Side-chain swaps in a minibinder against an EthD domain-containing protein

The starting design was a helical minibinder of 94 residues, modelled against an EthD domain-containing protein from Pseudonocardia. All structures and binding outcomes described here were computed, and none was measured.

Target sequence: MFQLTALYNHPEDPAAFDKHYTEVHAVIAKKIPGLLRYTISHPGPDAEGNKPAHYLVAVLDFPDEATFGAGMSGEHGQAAVADLPNFAGAGVTLLTGPSEEV

Starting binder sequence: SYNLDAQDRKDIRAIVFTLKLAAESRNNPGVARMLFAVLVGKFGKLVKKLEKKGLTTDDTARIVKAQLNGDRAMIRILEPVVREVKRIRAAENQ

Computed backbone of the complex, before any changes:
């Protein structure tokens, strides 16, 4: 398995972030070929009740790195990345790597 | 800068955002390669659109570069993007 993780920083307008993500960004990203699983999480407060480090965490799973590379290089993968500035202006961290079920 | 409409300015901001993300991701080669491909696509599209307004590829590159405020990392990423777009467009004219 191969995994892309997106860690979004806290936006100035969380409602606008969520609306665009649900209505536009996720619609594009769901069309990426070879995508096996696509989840999002709004992390809760840390053990001390403080705001978590990131506002939204997205995880996209692919069968292998080759399928991930082909999907991200294609029309829908490029469109998903190109959409990031429309809602992720506060910043995003992208992580990629092999993954396995334990 | 002359005759830039609201969509052109939005497209420029998107390219600048992606350059910043690419600069921040330099230590992840997979992410860097992905963002390079996106930048070539977005910059190339802007170049084609602004050519209809009389702007050269170099004019468009200067417009984008002006928005980088001298950030060396983003400028170094933009340079090969401009070269690749020039190469692609030269091949299209053959």
């Amino acid at each position: 398995m191969f995994q892309l993780t997106a860690l979004y920083n806290h936006p100035e307008d969380p409602a606008a972030f969520d609306k665009h993500y649900t209505e536009v960004h996720a619609v594009i990203a769901k069309k990426i070929p070879g995508l096996l699983r696509y989840t999002i999480s709004h992390p809760g407060p840390d053990a001390e009740g403080n705001k978590p480090a990131h506002y939204l965490v997205a995880v996209l799973d692919f069968p292998d790195e080759a399928t991930f590379g082909a999907g991200m290089s294609g029309e829908h993968g490029q469109a998903a990345v190109a959409d990031l500035p429309n809602f992720a202006g506060a910043g995003v961290t992208l992580l990629t790597g092999p993954s396995e079920e334990v | 800068s002359y005759n830039l409409d609201a969509q052109d300015r939005k497209d420029i901001r998107a390219i600048v955002f992606t350059l910043k993300l690419a600069a921040e991701s330099r230590n992840n080669p997979g992410v860097a390669r992905m963002l390079f491909a996106v930048l070539v696509g977005k910059f190339g599209k802007l170049v084609k659109k602004l050519e209809k307004k009389g702007l050269t590829t170099d004019d468009t590159a200067r417009i984008v570069k002006a928005q980088l405020n001298g950030d060396r990392a983003m400028i170094r990423i933009l340079e090969p993007v401009v070269r690749e777009v020039k190469r692609i467009r030269a091949a299209e004219n053959q």

The binder's first two helices lay across a largely nonpolar surface of target helices and strands. From helix 1, A14 rested on target P85, F17 on target L84, P85 and A88, and L21 on target strand residues V92 and L94. From helix 2, V31 met target L94 and T96, M34 met target M72 and V81, V38 met target Q78 and V81, and K42 lay against target A82. Each design was made from, and compared with, the best one so far, called the working design.

1. K10L + L21Y was predicted to be severely damaging. Binder K10 had only grazed target N86, whereas L21 had fitted against target V92 and L94, and the variant could not be placed reliably. A bulky tyrosine with a polar hydroxyl may have suited that nonpolar strand poorly, but the effects of the swaps could not be separated. Neither was kept.

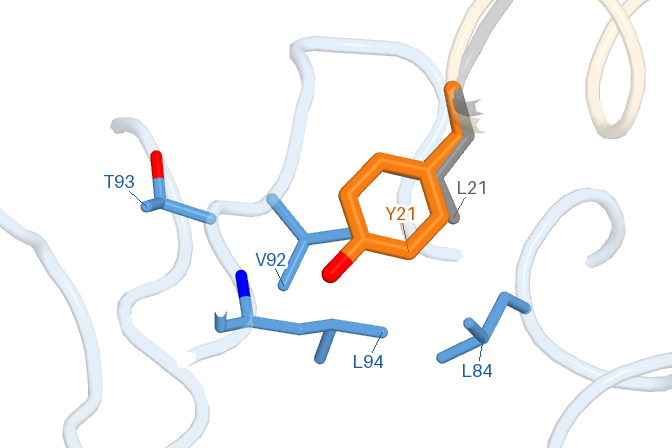
L21Y laid onto the earlier design's pose, with the old side chain in gray, the new one in orange and target L84, V92, T93 and L94 in blue. These views use one predicted model apiece and draw its polar contacts as dashes; the text follows the consensus of the predictions, so the two can differ.

2. K49R + T60V left predicted affinity about the same. Neither binder position 49, in helix 2, nor position 60, in helix 3, made lasting contact with the target before or after. Elsewhere, binder V31 gained packing against target L95 and a backbone hydrogen bond to target T96, while F17 lost target A88. The starting sequence remained the working design.

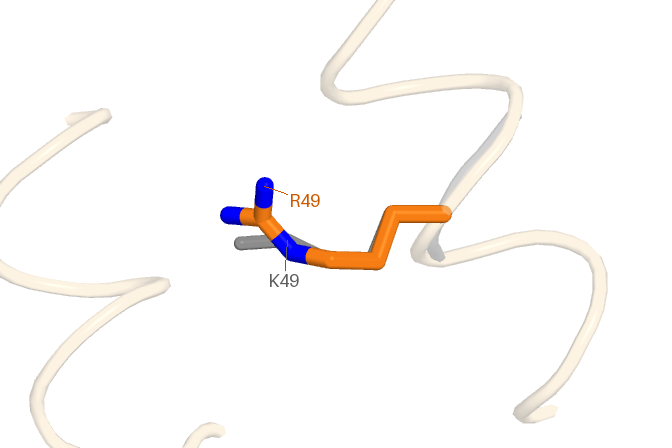
K49R, with the old binder laid onto the new pose and no target residue near enough to draw.

3. F17L was predicted to bind more weakly and was discarded. The phenylalanine ring had covered target L84, P85 and A88, where a helix gives way to a loop. Leucine preserved the nonpolar character in a smaller, branched shape, but no dependable complex emerged to show what that changed.

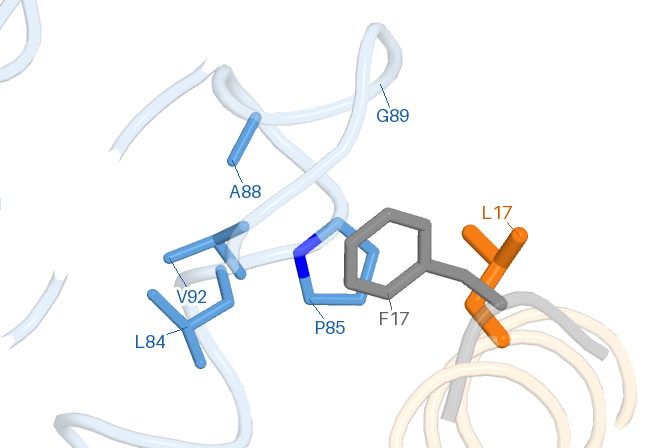
F17L beside target L84, P85, A88, G89 and V92.

4. A14L + F17I was disfavored by the calculation and set aside. Both original helix 1 residues had touched target P85, and the variant's placement was uncertain. Enlarging one side chain while reshaping its neighbor may have spoiled the fit around the proline, although either swap could have been responsible.

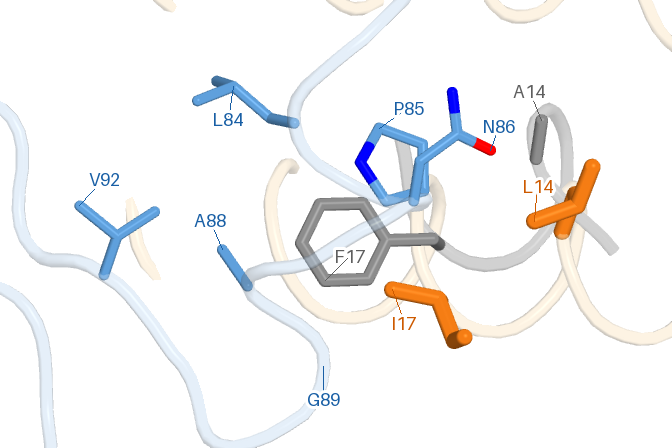
A14L + F17I near target L84, P85, N86 and A88.

5. K10N was predicted to be tolerated, with no advantage, and was not adopted. The lysine in helix 1 had merely brushed target N86, and the shorter, neutral asparagine found no regular partner, suggesting that the charge mattered little. Binder V31 added contact with target L95 and a backbone hydrogen bond to target T96, while F17 and K42 lost target A88 and A82, respectively.

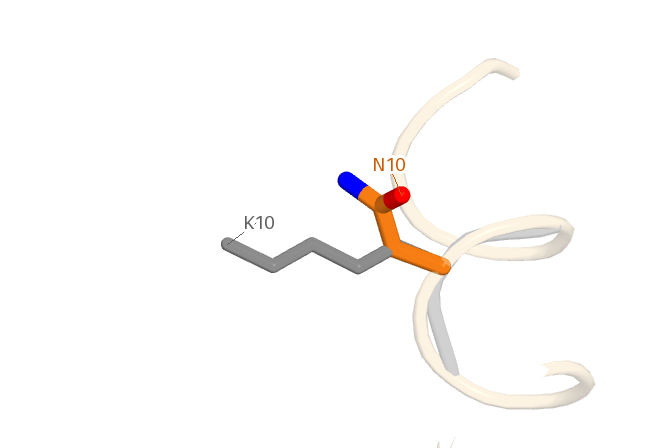
K10N, with the old binder overlaid on the new pose and no target residue within drawing range.

6. F17M gave a poorer predicted binder and was dropped. Methionine retained the ring's contacts with target L84, P85 and A88 and also reached target G89 in the loop. The contacts alone therefore did not explain the decline, though a flexible chain may have packed less firmly than the ring.

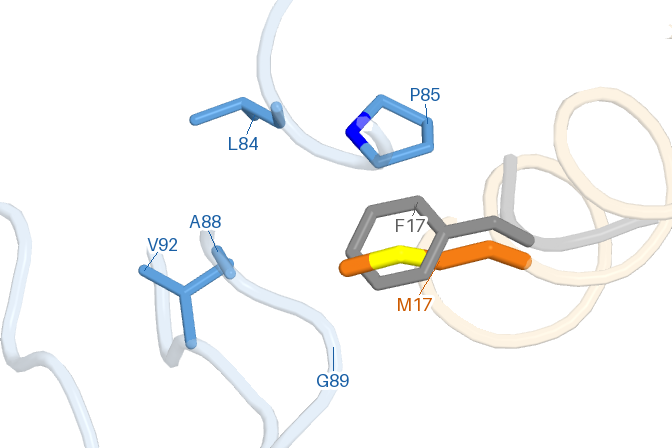
F17M with target L84, P85, A88, G89 and V92.

7. With A37S, predicted affinity was essentially unchanged, and the working design stayed as it was. This helix 2 position was peripheral: alanine skimmed target Q78, and serine skimmed target S73. Binder V31 picked up target L95, K45 formed a hydrogen bond to target Q78, and F17 lost target A88, with no net benefit.

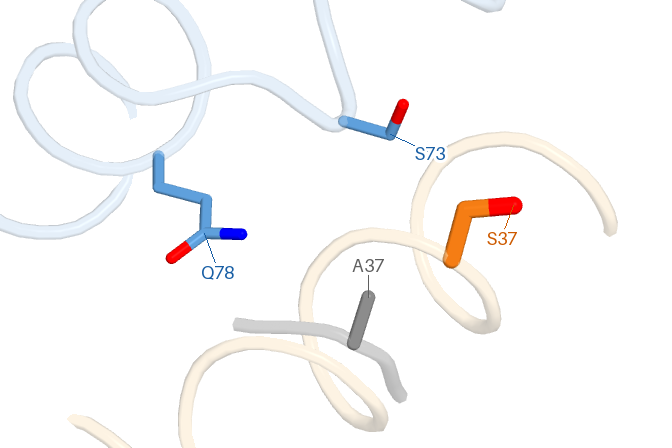
A37S near target S73 and Q78.

8. A14W + M34Y was predicted to be damaging and was not retained. Binder A14 had sat against target P85, and M34 against target M72 and V81. With large aromatic rings at both positions, the calculation found no convincing arrangement. Crowding was a plausible cause, but it could not be assigned to either swap.

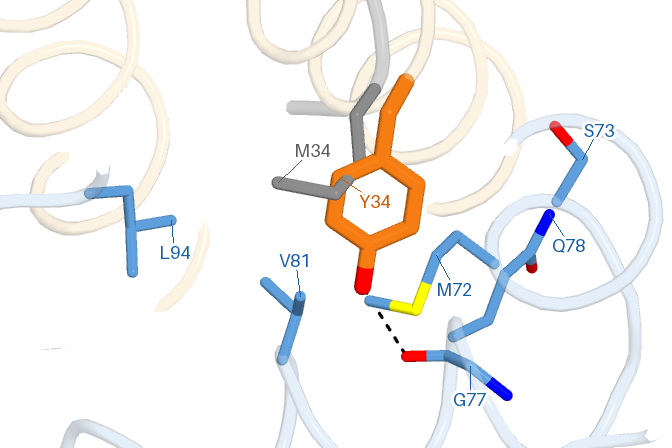
M34Y among target M72, S73, G77, Q78, V81 and L94.

9. L35R was predicted to bind far more weakly and was rejected. The helix 2 leucine had made only glancing contact with target V81, so losing that contact hardly explained the result, and the variant had no reliable placement. Arginine may have brought a charge into nonpolar surroundings or disturbed the binder's own packing.

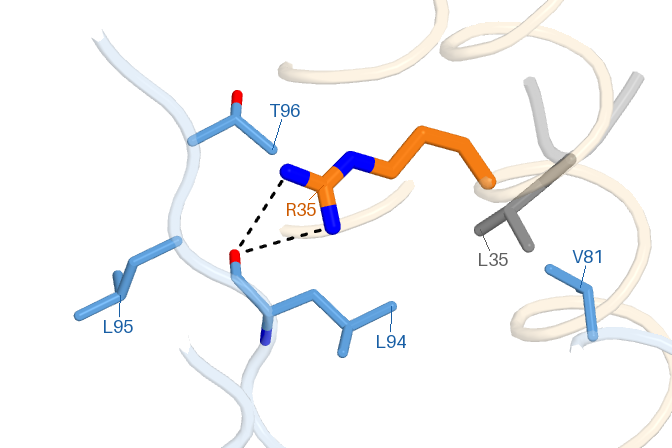
L35R with target V81, L94, L95 and T96.

10. V38Y was predicted to bind more tightly. Tyrosine kept the valine's contacts with target Q78 and V81 and extended to target A82, which binder K42 no longer touched. Binder V31 also gained target L95. The ring probably helped by covering more of the target helix, and this variant became the working design.

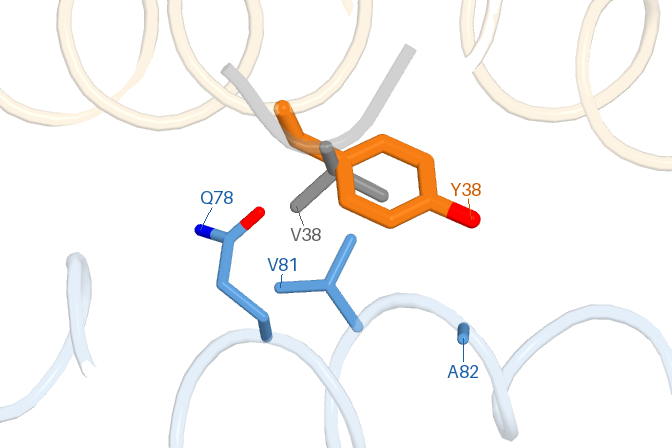
V38Y against target Q78, V81 and A82.

11. V31L lowered predicted affinity, so valine stayed. It had lain across target strand residues L94, L95 and T96, whereas leucine missed L95. Valine branches close to the backbone, and that compact shape may have matched the strand better than a longer side chain of similar chemistry.

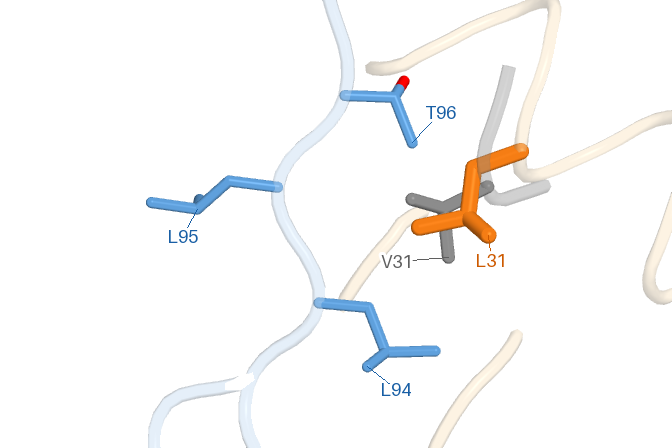
V31L against target L94, L95 and T96.

12. F17I, now without a swap at position 14, was strongly disfavored by the calculation and discarded. Phenylalanine had contacted target L84, P85 and A88, but the isoleucine variant could not be positioned with confidence. Branching near the backbone may have been awkward at this point in helix 1.

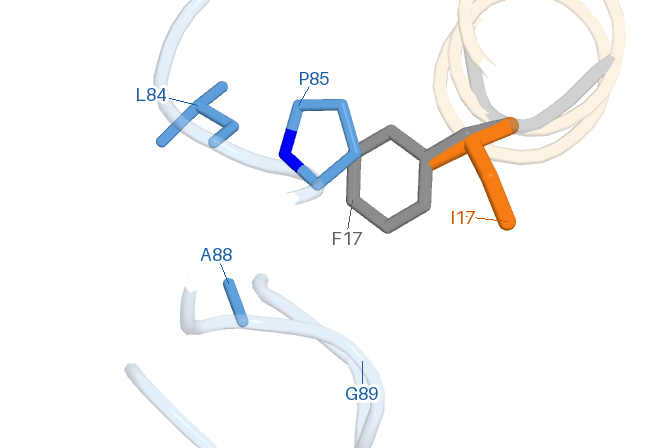
F17I laid onto the earlier design's pose, beside target L84, P85, A88 and G89.

13. L21W produced a much poorer predicted binder and was not kept. Leucine had nestled against target V92 and L94, and tryptophan yielded no trustworthy complex. Together with the tyrosine in design 1, this suggested that the space over the strand was too tight for a large aromatic ring.

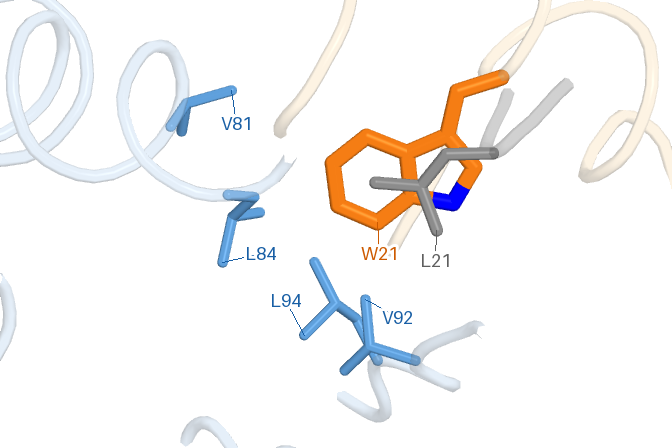
L21W near target V81, L84, V92 and L94.

14. Y38V + K42L was predicted to be highly advantageous and became the working design. The restored valine touched target Q78 and V81, while L42 settled against target Q78 and A82, replacing a lysine that had lacked a stable partner. Binder A14 gained target A82, T18 gained target V81, and K45 hydrogen-bonded to target Q78, although N28 lost its hydrogen bond to target T96. Because Y38V undid the earlier swap, the large predicted gain over the starting design belonged to K42L. Leucine probably covered this part of the target helix without the cost of partly burying a charge.

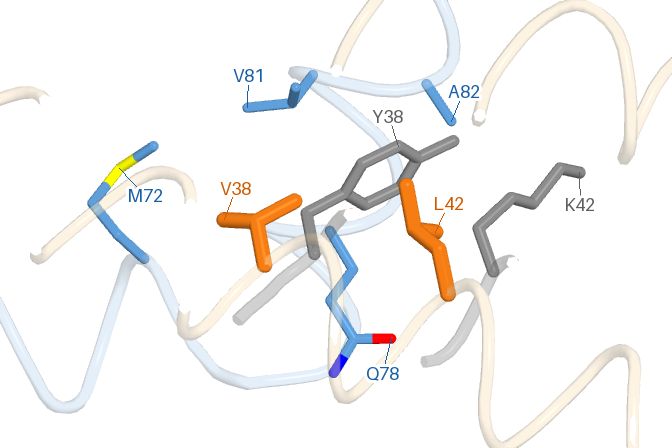
Y38V + K42L with target M72, Q78, V81 and A82.

15. N27D + N28K was predicted to be neutral and was not carried forward. In the binder loop between helices 1 and 2, position 27 had no consistent target contact with either side chain. Binder K28 leaned on target L95, where asparagine had only grazed target L94, but V38 lost target Q78. These small changes may have offset one another.

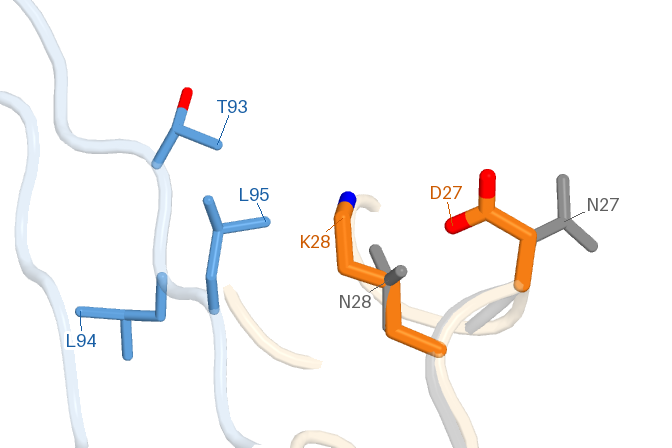
N27D + N28K near target T93, L94 and L95.

16. V38I was predicted to bind about as tightly as the working design, which kept its valine. Isoleucine held on to target Q78 and V81 and added target M72, while binder M34 reached target L4. There appeared to be room for the extra carbon, but broader contact brought no predicted gain.

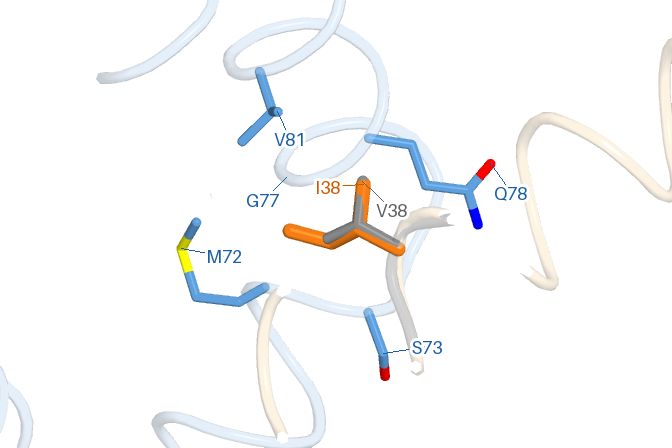
V38I among target M72, S73, G77, Q78 and V81.

17. After R33Y + V38W, predicted affinity was far lower, and both swaps were dropped. Tyrosine removed the salt bridge between binder R33 and target E65 and found no steady partner. Tryptophan spread over target G77, Q78, V81 and A82, while binder L42 lost target Q78 and A82 and T18 lost target V81. The missing charge pair, displacement of neighbors by the large ring, or both could have accounted for the fall.

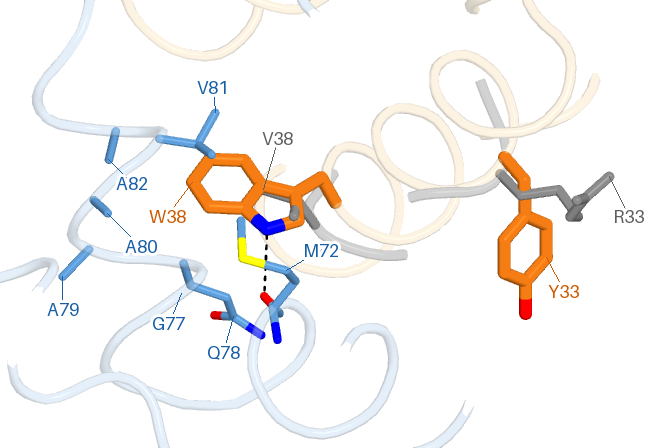
R33Y + V38W with target M72, G77, Q78, V81 and A82.

18. F17S was predicted to be tolerated but offered no improvement, so phenylalanine remained. The ring had touched target L84 and P85, and the small, polar serine kept only P85. The contacts did not explain why this cost so little when leucine, methionine and isoleucine had been disfavored. Those swaps were made before K42L, which may have reduced the binder's dependence on position 17.

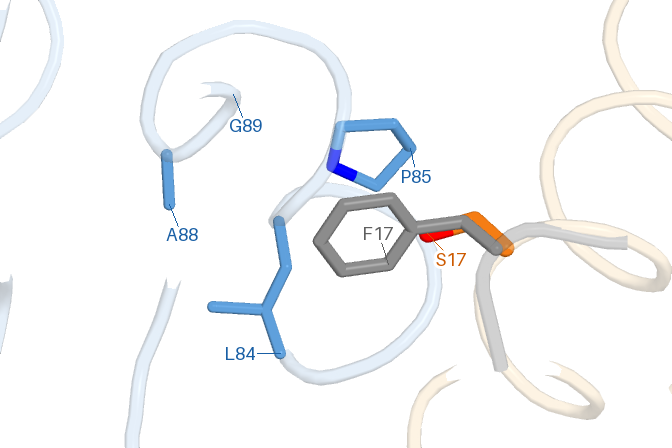
F17S beside target L84, P85, A88 and G89.

The best design overall was design 14, which differed from the start only by K42L. It was a far better predicted binder than the starting design, and its interface was modelled with confidence.

Final binder sequence: SYNLDAQDRKDIRAIVFTLKLAAESRNNPGVARMLFAVLVGLFGKLVKKLEKKGLTTDDTARIVKAQLNGDRAMIRILEPVVREVKRIRAAENQ

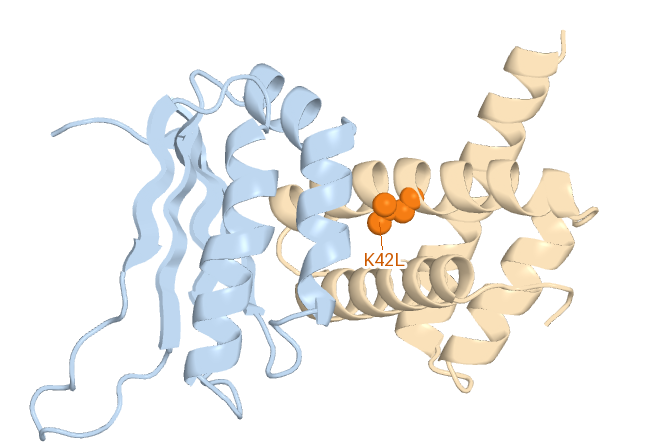
The whole final complex, with the target in pale blue, the binder in pale orange and the side chain changed by K42L as orange spheres.

The predictions favored moderately sized nonpolar side chains along the target helix bearing Q78, V81 and A82, most clearly leucine at binder position 42. Beside that leucine, valine and isoleucine served about equally at position 38, while tyrosine was favored in its one test, alongside K42. On the target strand from V92 to T96, the calculation preferred leucine to tryptophan at binder position 21 and valine to leucine at position 31. Nothing tried at binder position 17 surpassed phenylalanine against target L84 and P85, although serine was tolerated with L42 present.

The modelled interface also included binder A14 on target A82, T18 on target V81, M34 on target F68 and M72, and polar links from R33 to target E65 and from K45 to target Q78, though none of these binder residues was swapped alone. The predictions argued against arginine at binder position 35 and leucine, isoleucine or methionine at 17. Less certainly, because the swaps came in pairs, they argued against large rings at 14, 33 and 34 and tryptophan at 38. Swaps at the rim or away from the interface changed little, and the fit of a side chain appeared to matter more than how far it reached.